# Nanobody variants against a Comamonadaceae N-acetyltransferase

A methionine on a helix of the target, an N-acetyltransferase from Comamonadaceae, lay between the CDR2 and CDR3 loops of the starting nanobody. Structures and effects on binding were all computed, not measured.

Target sequence: MREQLRMKRPSYWEMAIWHKNTLCGLVLGKPSQKRTRLYIEGIEGNPAQHPLKGKIIAIALIASEMYADSIGCDQVWLVEPDPLLLDTYKRAGYNLVLPNKLLKRVFRLKSFATKEL

Starting nanobody: QVQLVESGGGLVQAGGSLRLSCAASRRDEVLAVMAWFRQAPGKEREFVAKIILLNGKTTYGDSVKGRFTISRDNAEYLVYLQMDSLKPEDTAVYYCAASLSILRSTEPEYLNYWGQGTQVTVSS

Predicted structure:
């Protein structure tokens, strides 16, 4: 049997949020190469009814901060945050960062919400 | 909004023990941290202990490490501070505090909610 083993993406961080036997949310993130920043690339809540409905964003942010702290990051960055949740992120201490004009010329624009650790 | 109510303060002899309680109402917010601070007359508010509510990890100020224990009731937003081997220098108003973030939660300006305080007096 020929086995083609690939290095998995070892720098990616994934977290599942459970209540008993119900999957309530998922978080995907990635620390920066020097582990100065933790990028949160996705937070998804289970659309079905569950006891944590309405709390997934808060729990995800707290758990992401706990992970970022444990690996020595200085900042948490939310990649392309949902505009409808910006007030939620601001209450949790996040600030919106817009790309500068130089990046507009070279790369696609991305928005971020960031928090100093 | 979250409301914090402390109880259990009082007068105790040096070497004695006292247990403080803090109850937090659960409104629309998920708390990250509950903590105890204290303030003696003429001094700055000092970090005493904190607990991260998601995992139960505890942190203590250097002056109370080994003598004080923070704990929580798993079924409620109820946090305790067990204070043993009390000294006159532990005399202060003790405040319960809570935050929406774990970050810099040993610094008073980074805590979102505060209780009214309860007096602890340790006589010599």
């Amino acid at each position: 049997m020929r086995e083609q083993l690939r290095m998995k993406r070892p720098s990616y961080w994934e977290m599942a949020i459970w209540h008993k036997n119900t999957l309530c949310g998922l978080v995907l993130g990635k620390p920066s190469q020097k582990r100065t920043r933790l990028y949160i690339e996705g937070i998804e809540g289970n659309p079905a009814q569950h006891p944590l409905k309405g709390k997934i964003i808060a729990i995800a942010l707290i758990a992401s901060e706990m992970y970022a702290d444990s690996i020595g990051c200085d900042q948490v960055w939310l990649v392309e945050p949902d505009p409808l949740l910006l007030d939620t992120y601001k209450r949790a201490g996040y600030n919106l960062v817009l790309p500068n004009k130089l990046l507009k010329r070279v790369f696609r624009l991305k928005s971020f919400a960031t928090k100093e650790l | 909004q979250v409301q914090l109510v402390e109880s259990g303060g009082g007068l105790v002899q040096a070497g004695g023990s006292l247990r403080l309680s803090c109850a937090a109402s659960r409104r629309d917010e998920v708390l990250a941290v509950m903590a105890w601070f204290r303030q003696a007359p003429g001094k700055e508010r000092e970090f005493v202990a904190k607990i991260i509510l998601l995992n139960g990890k505890t942190t203590y100020g250097d002056s109370v490490k080994g003598r004080f224990t923070i704990s929580r009731d798993n079924a409620e937003y109820l946090v305790y501070l067990q204070m043993d081997s009390l000294k006159p220098e532990d005399t202060a108003v003790y405040y319960c505090a809570a935050s929406l973030s774990i970050l810099r939660s040993t610094e008073p300006e980074y805590l979102n909610y505060w209780g009214q305080g309860t007096q602890v007096t340790v006589s010599s």

Numbering runs sequentially along each chain, without an antibody scheme. That methionine, Met66, formed a hydrophobic patch with Ile62 and Ala63, flanked by the target's charged Glu65, Arg91 and Lys115. Each variant was compared with the parent sequence, the best design up to that point.

## 1. Leu100Asn/Ser101Asn

In the binder's CDR3, Leu100 grazed the target's Ile62 and Arg91, while Ser101 hydrogen-bonded to Glu65 and Lys115. The pair of changes was predicted to impair binding severely. No reliable placement emerged; lost hydrophobicity at 100 or crowding at 101 could have been responsible.

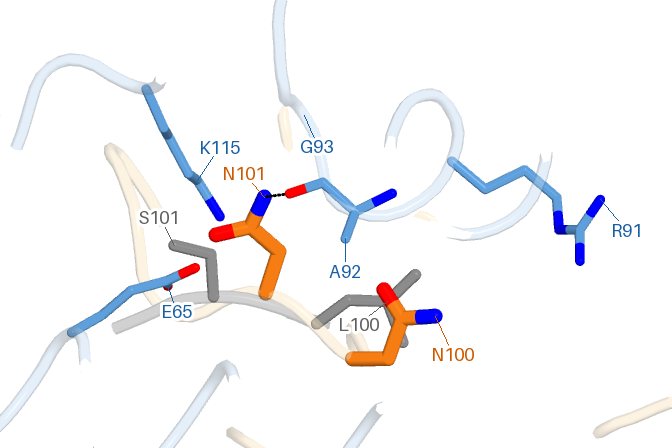
Leu100Asn/Ser101Asn near Glu65, Arg91 and Lys115, with old side chains gray, new ones orange and target residues blue. The close-ups each come from a single predicted structure, whose polar contacts are dashed; a bond that most other predictions lack is treated as absent in the text.

## 2. Leu54Trp/Ser101Tyr

Leu54 in CDR2 rested on the target's Ile62, Ala63 and Met66, and Ser101 bonded to Glu65 and Lys115. This variant was far less likely to bind, by the model. Its position was uncertain, perhaps because one or both aromatic rings were too bulky.

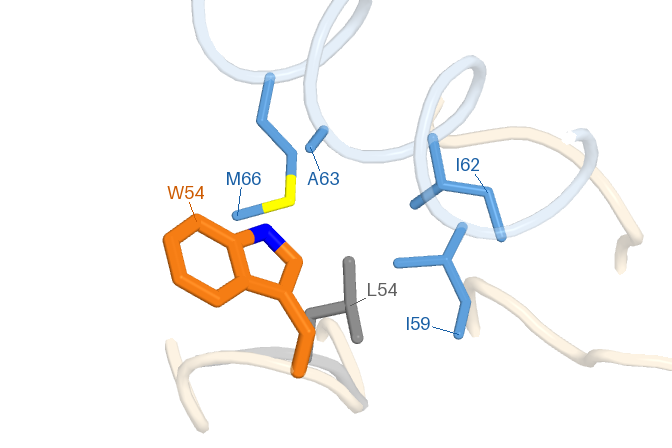
Leu54Trp overlaid on the parent's pose, beside Ile62, Ala63 and Met66.

## 3. Leu54Phe/Asn55Val

Both original CDR2 residues touched the target's Met66, with Leu54 also reaching Ile62 and Ala63. The modelled interaction got much weaker, and no dependable complex formed. Both replacements were hydrophobic, so shape may have mattered more than greasiness.

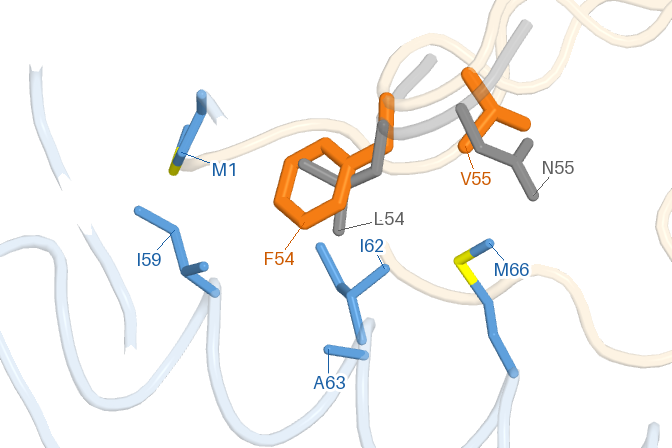
Leu54Phe/Asn55Val near Ile62, Ala63 and Met66.

## 4. Ile102His

Ile102 in CDR3 lay against the target's Glu65 and Met66 and bonded to Glu65 through its backbone. The change was expected to enhance affinity, and it was carried forward.

His102 kept those contacts and also touched and hydrogen-bonded to Asp69, suggesting that a polar ring suited this acidic border of the patch. The binder's Arg104 gained a salt bridge to Asp69, and Val30 reached Ile59 and Ile62. Meanwhile Ser101 lost its bond to Glu65, and Leu103 left Lys115 and Leu117.

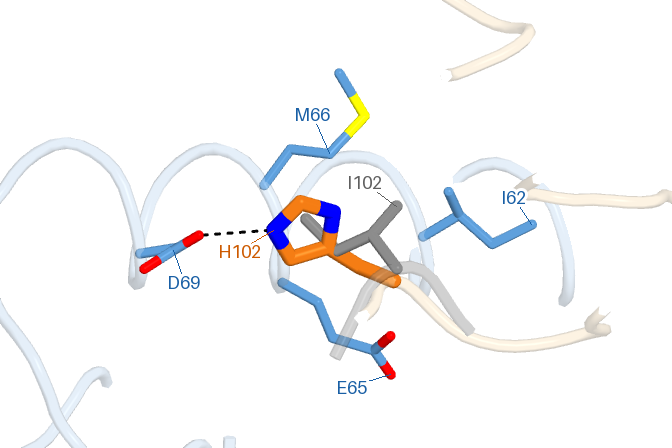
Ile102His with Glu65, Met66 and Asp69.

## 5. Val30Asn/Asn55Glu

Val30 in CDR1 nestled against the target's Lys55, Ala58, Ile59 and Ile62, while Asn55 touched Met66. These changes were expected to reduce affinity sharply. The binder could not be placed reliably, plausibly because an amide or a charge fitted poorly on largely nonpolar surface.

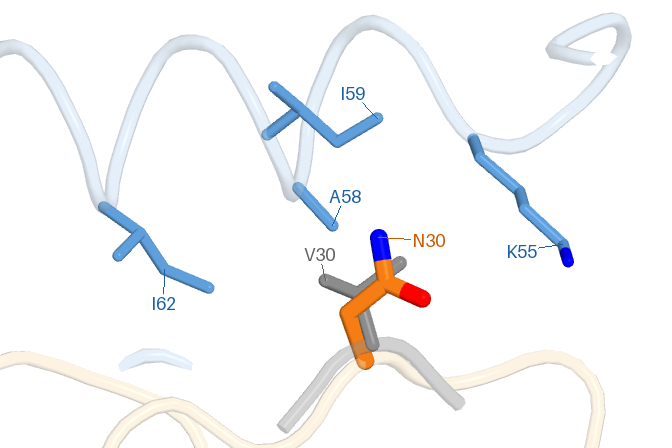
Val30Asn among Lys55, Ala58, Ile59 and Ile62.

## 6. Leu103Met/Leu111Tyr

Neither of these CDR3 leucines held a persistent target contact in the parent sequence. The variant was predicted to improve binding and became the new parent.

Met103 only brushed the target's Leu117, and Tyr111 made no lasting contact. Elsewhere, Leu100 settled on Arg91, Ser101 on Ala92, and the His102 backbone bonded to Lys115. The benefit may have come indirectly through loop shape, and neither change could be credited alone.

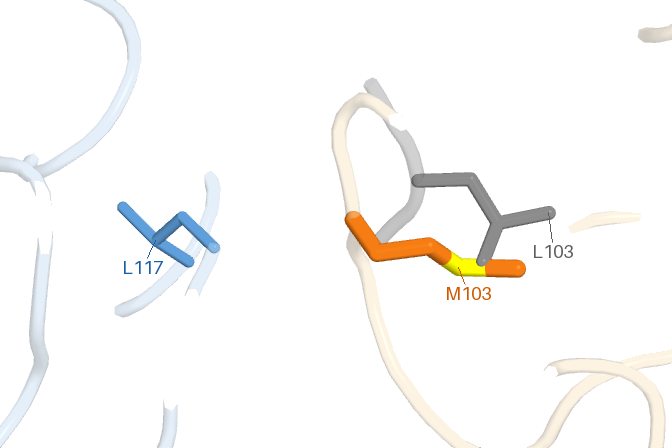
Leu103Met beside Leu117.

## 7. His102Arg/Asn112His

His102 contacted the target's Glu65, Met66, Asp69 and Lys115, and Asn112, also in CDR3, bonded to the Arg91 backbone. The modelled interaction weakened greatly, leaving no trustworthy pose. Arginine's charge complemented the nearby acids, but its length, or the loss of the Asn112 bond, may have outweighed that.

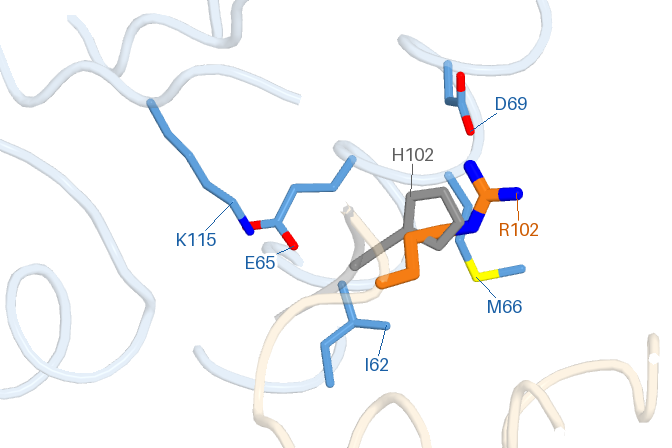
His102Arg overlaid on the parent's pose, near Glu65, Met66 and Asp69.

## 8. Ser101Ala

Ser101 now touched the target's Ala92 and hydrogen-bonded to its backbone and to Lys115. Removing the hydroxyl was expected to reduce affinity. Ala101 still rested on Ala92 but made neither bond, which probably explained the cost.

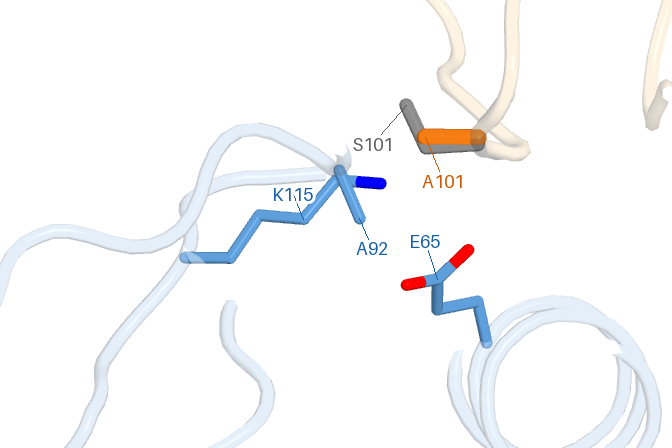
Ser101Ala with Glu65, Ala92 and Lys115.

## 9. His102Ile

His102 lay along the target's Glu65, Met66 and Asp69, bonding to Asp69 and, by its backbone, to Glu65 and Lys115. Restoring isoleucine was predicted to impair binding greatly.

Ile102 retained the Glu65 and Met66 contacts but lost Asp69 and Lys115. Packing also lapsed between the binder's Val30 and Ile59, Ile52 and Met66, and Arg104 and Asp69. Histidine therefore seemed to help seat the wider interface.

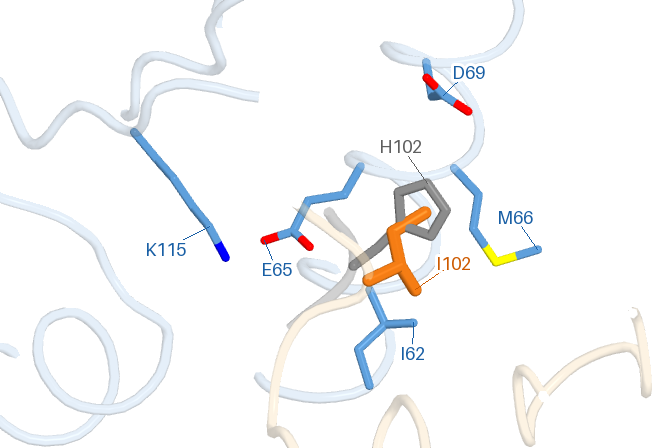
His102Ile near Glu65, Met66, Asp69 and Lys115.

## 10. Leu54Glu/His102Arg

Leu54 covered the target's Ile62, Ala63 and Met66, and His102 spanned Glu65 to Asp69. By the model, binding became far less likely, with no credible docking. A carboxylate on the hydrophobic patch, arginine's poor fit, or both could account for this.

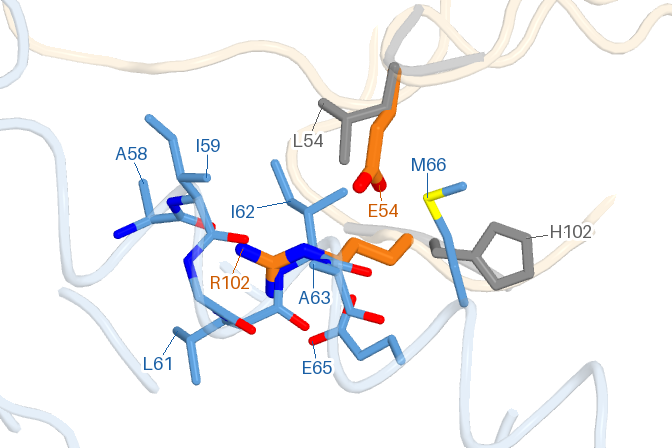
Leu54Glu/His102Arg overlaid on the parent's pose, near Ile62, Ala63, Glu65 and Met66.

## 11. Val30Asp/Ser101Asp

Val30 sat against the target's Lys55, Ala58, Ile59 and Ile62, while Ser101 bonded to Ala92 and Lys115. The aspartates were expected to reduce affinity drastically. No clear pose resulted, so despite the nearby lysines, burying a charge at either site may have been costly.

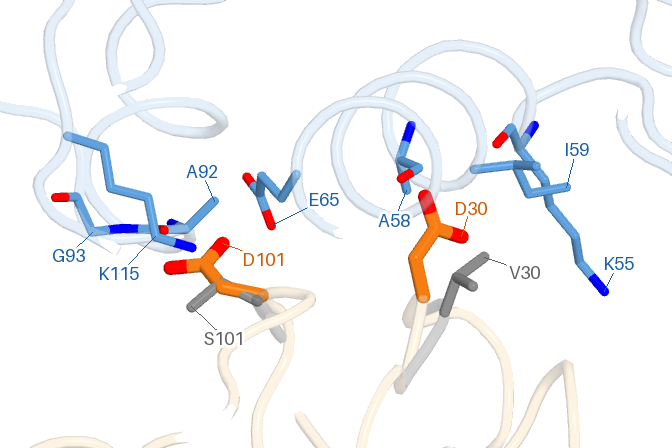
Val30Asp/Ser101Asp overlaid on the parent's pose, near Lys55, Ile59, Glu65 and Lys115.

## 12. Tyr113Asp

Tyr113 at the end of CDR3 hydrogen-bonded to the target's Arg91. With aspartate, the modelled interaction got weaker. Asp113 found no stable partner, presumably being too short to reach the arginine despite its opposite charge.

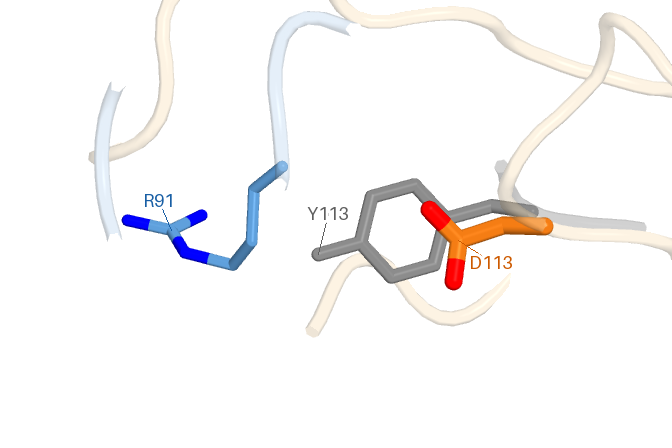
Tyr113Asp near Arg91.

## 13. Met103Phe

Met103 made only glancing contact with the target's Leu117. Phenylalanine left predicted binding essentially unchanged, and methionine was kept. Phe103 likewise just skimmed Leu117, consistent with a peripheral position.

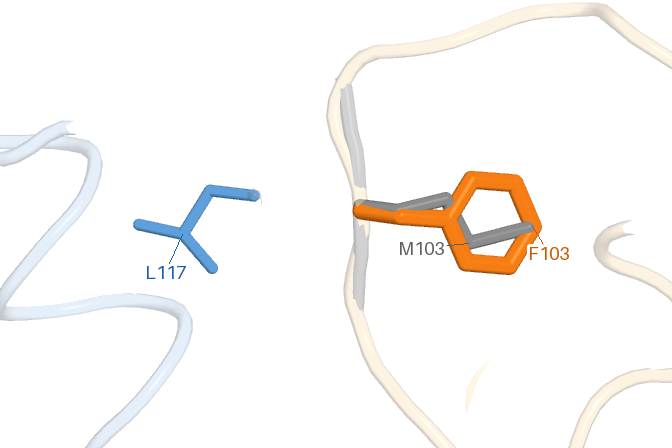
Met103Phe beside Leu117.

## 14. His102Pro

His102 bonded to the target's Asp69 through its ring and to Glu65 and Lys115 through its backbone. Proline was predicted to impair binding severely.

Pro102 touched Ile62, Glu65 and Met66 but made none of those bonds. Although Met103 settled onto Leu117, Ser101 lost Ala92 and Val30 lost Ile59. Proline lacks both a backbone NH and a polar side chain, and its rigidity may also have distorted the loop.

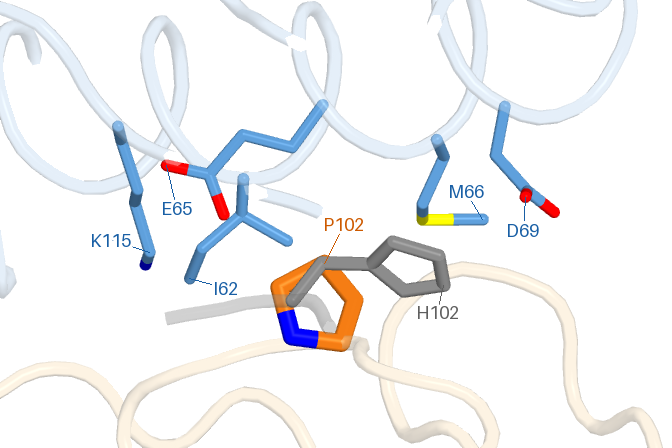
His102Pro with Ile62, Glu65, Met66 and Asp69.

## 15. Arg104Tyr/Asn112Leu

Arg104 in CDR3 formed salt bridges with the target's Asp69 and Asp74, bonded to the Cys73 backbone and leaned on Leu117. Asn112 bonded to the Arg91 backbone. The variant was much less likely to bind, by the model, and its placement was unresolved. Tyrosine could not supply the positive charge, nor leucine the side-chain hydrogen bond, and either loss may have mattered.

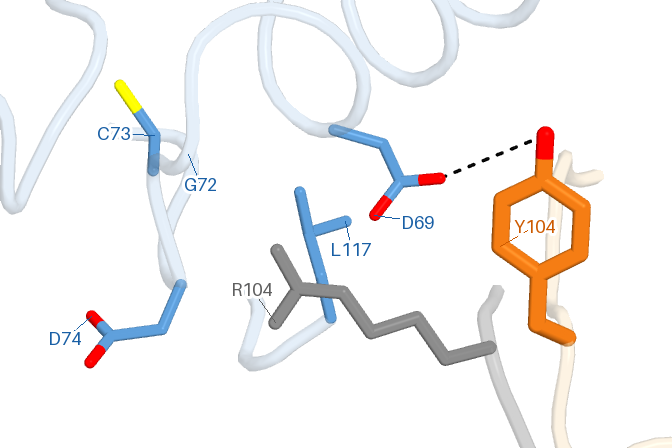
Arg104Tyr near Asp69, Cys73, Asp74 and Leu117.

## 16. Ser101Asp

Ser101 linked the target's Ala92 backbone and Lys115. Aspartate alone was expected to reduce affinity steeply, and no convincing complex emerged. It cannot donate a hydrogen bond as serine does, and nearby Glu65 may have repelled it. This change could have sufficed for the loss in variant 11.

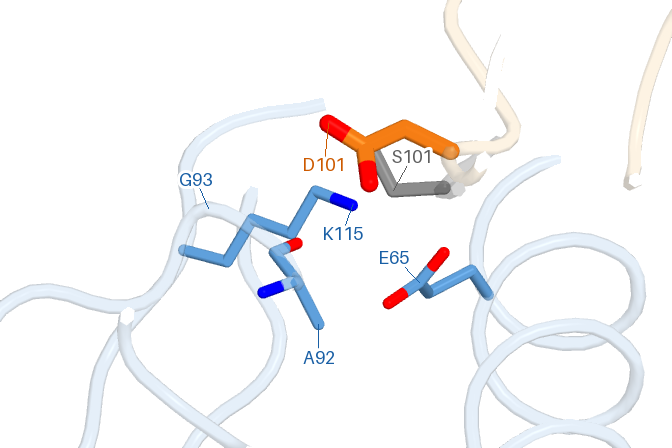
Ser101Asp near Glu65, Ala92 and Lys115.

## 17. Glu29Leu

Glu29 in CDR1 formed a salt bridge with the target's Arg91. With leucine, the modelled interaction became far weaker. Leu29 held no lasting contact, suggesting that the charge pair had anchored this loop.

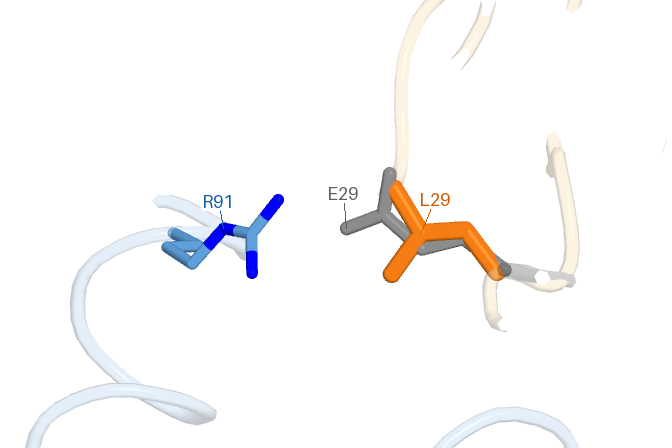
Glu29Leu near Arg91.

## What the predictions favor

The best design was variant 6, carrying Ile102His/Leu103Met/Leu111Tyr. It was predicted to bind far better than the starting nanobody, with moderate confidence in its interface.

Final sequence: QVQLVESGGGLVQAGGSLRLSCAASRRDEVLAVMAWFRQAPGKEREFVAKIILLNGKTTYGDSVKGRFTISRDNAEYLVYLQMDSLKPEDTAVYYCAASLSHMRSTEPEYYNYWGQGTQVTVSS

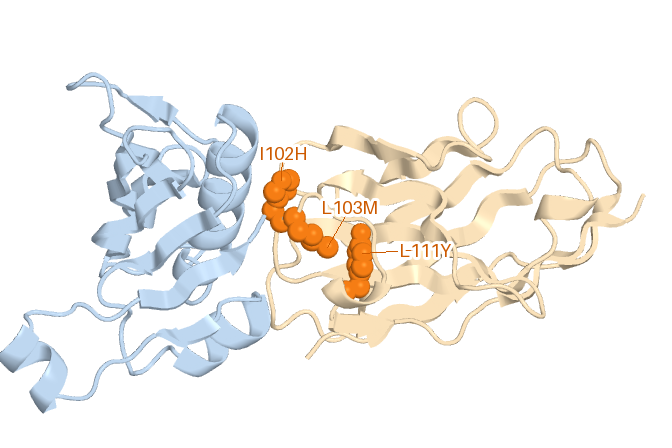
The final complex, with the target pale blue, the binder pale orange and side chains that differ from the start as orange spheres.

The predictions favored a hydrophobic center ringed by well-matched polar partners. The binder's Val30, Ala32, Ile52, Leu54 and Asn55 covered the target helix from Lys55 to Met66. Modest aliphatic side chains appeared to suit 30 and 54, although these positions were only changed alongside others.

Single changes gave the clearest support to histidine at 102 facing the target's Asp69, serine's small hydroxyl at 101 between Ala92 and Lys115, and an acid at 29 and tyrosine at 113 for Arg91. Arg104 against Asp69 and Asp74, and Asn112 at the Arg91 backbone, also looked worth keeping, though neither was tested alone. Position 103 accepted methionine or phenylalanine.

The predictions argued against isoleucine or proline at 102, aspartate at 101 or 113, and removing the charge at 29. Less conclusively, they disfavored arginine at 102, larger residues at 101, and aromatic or charged replacements on the hydrophobic patch.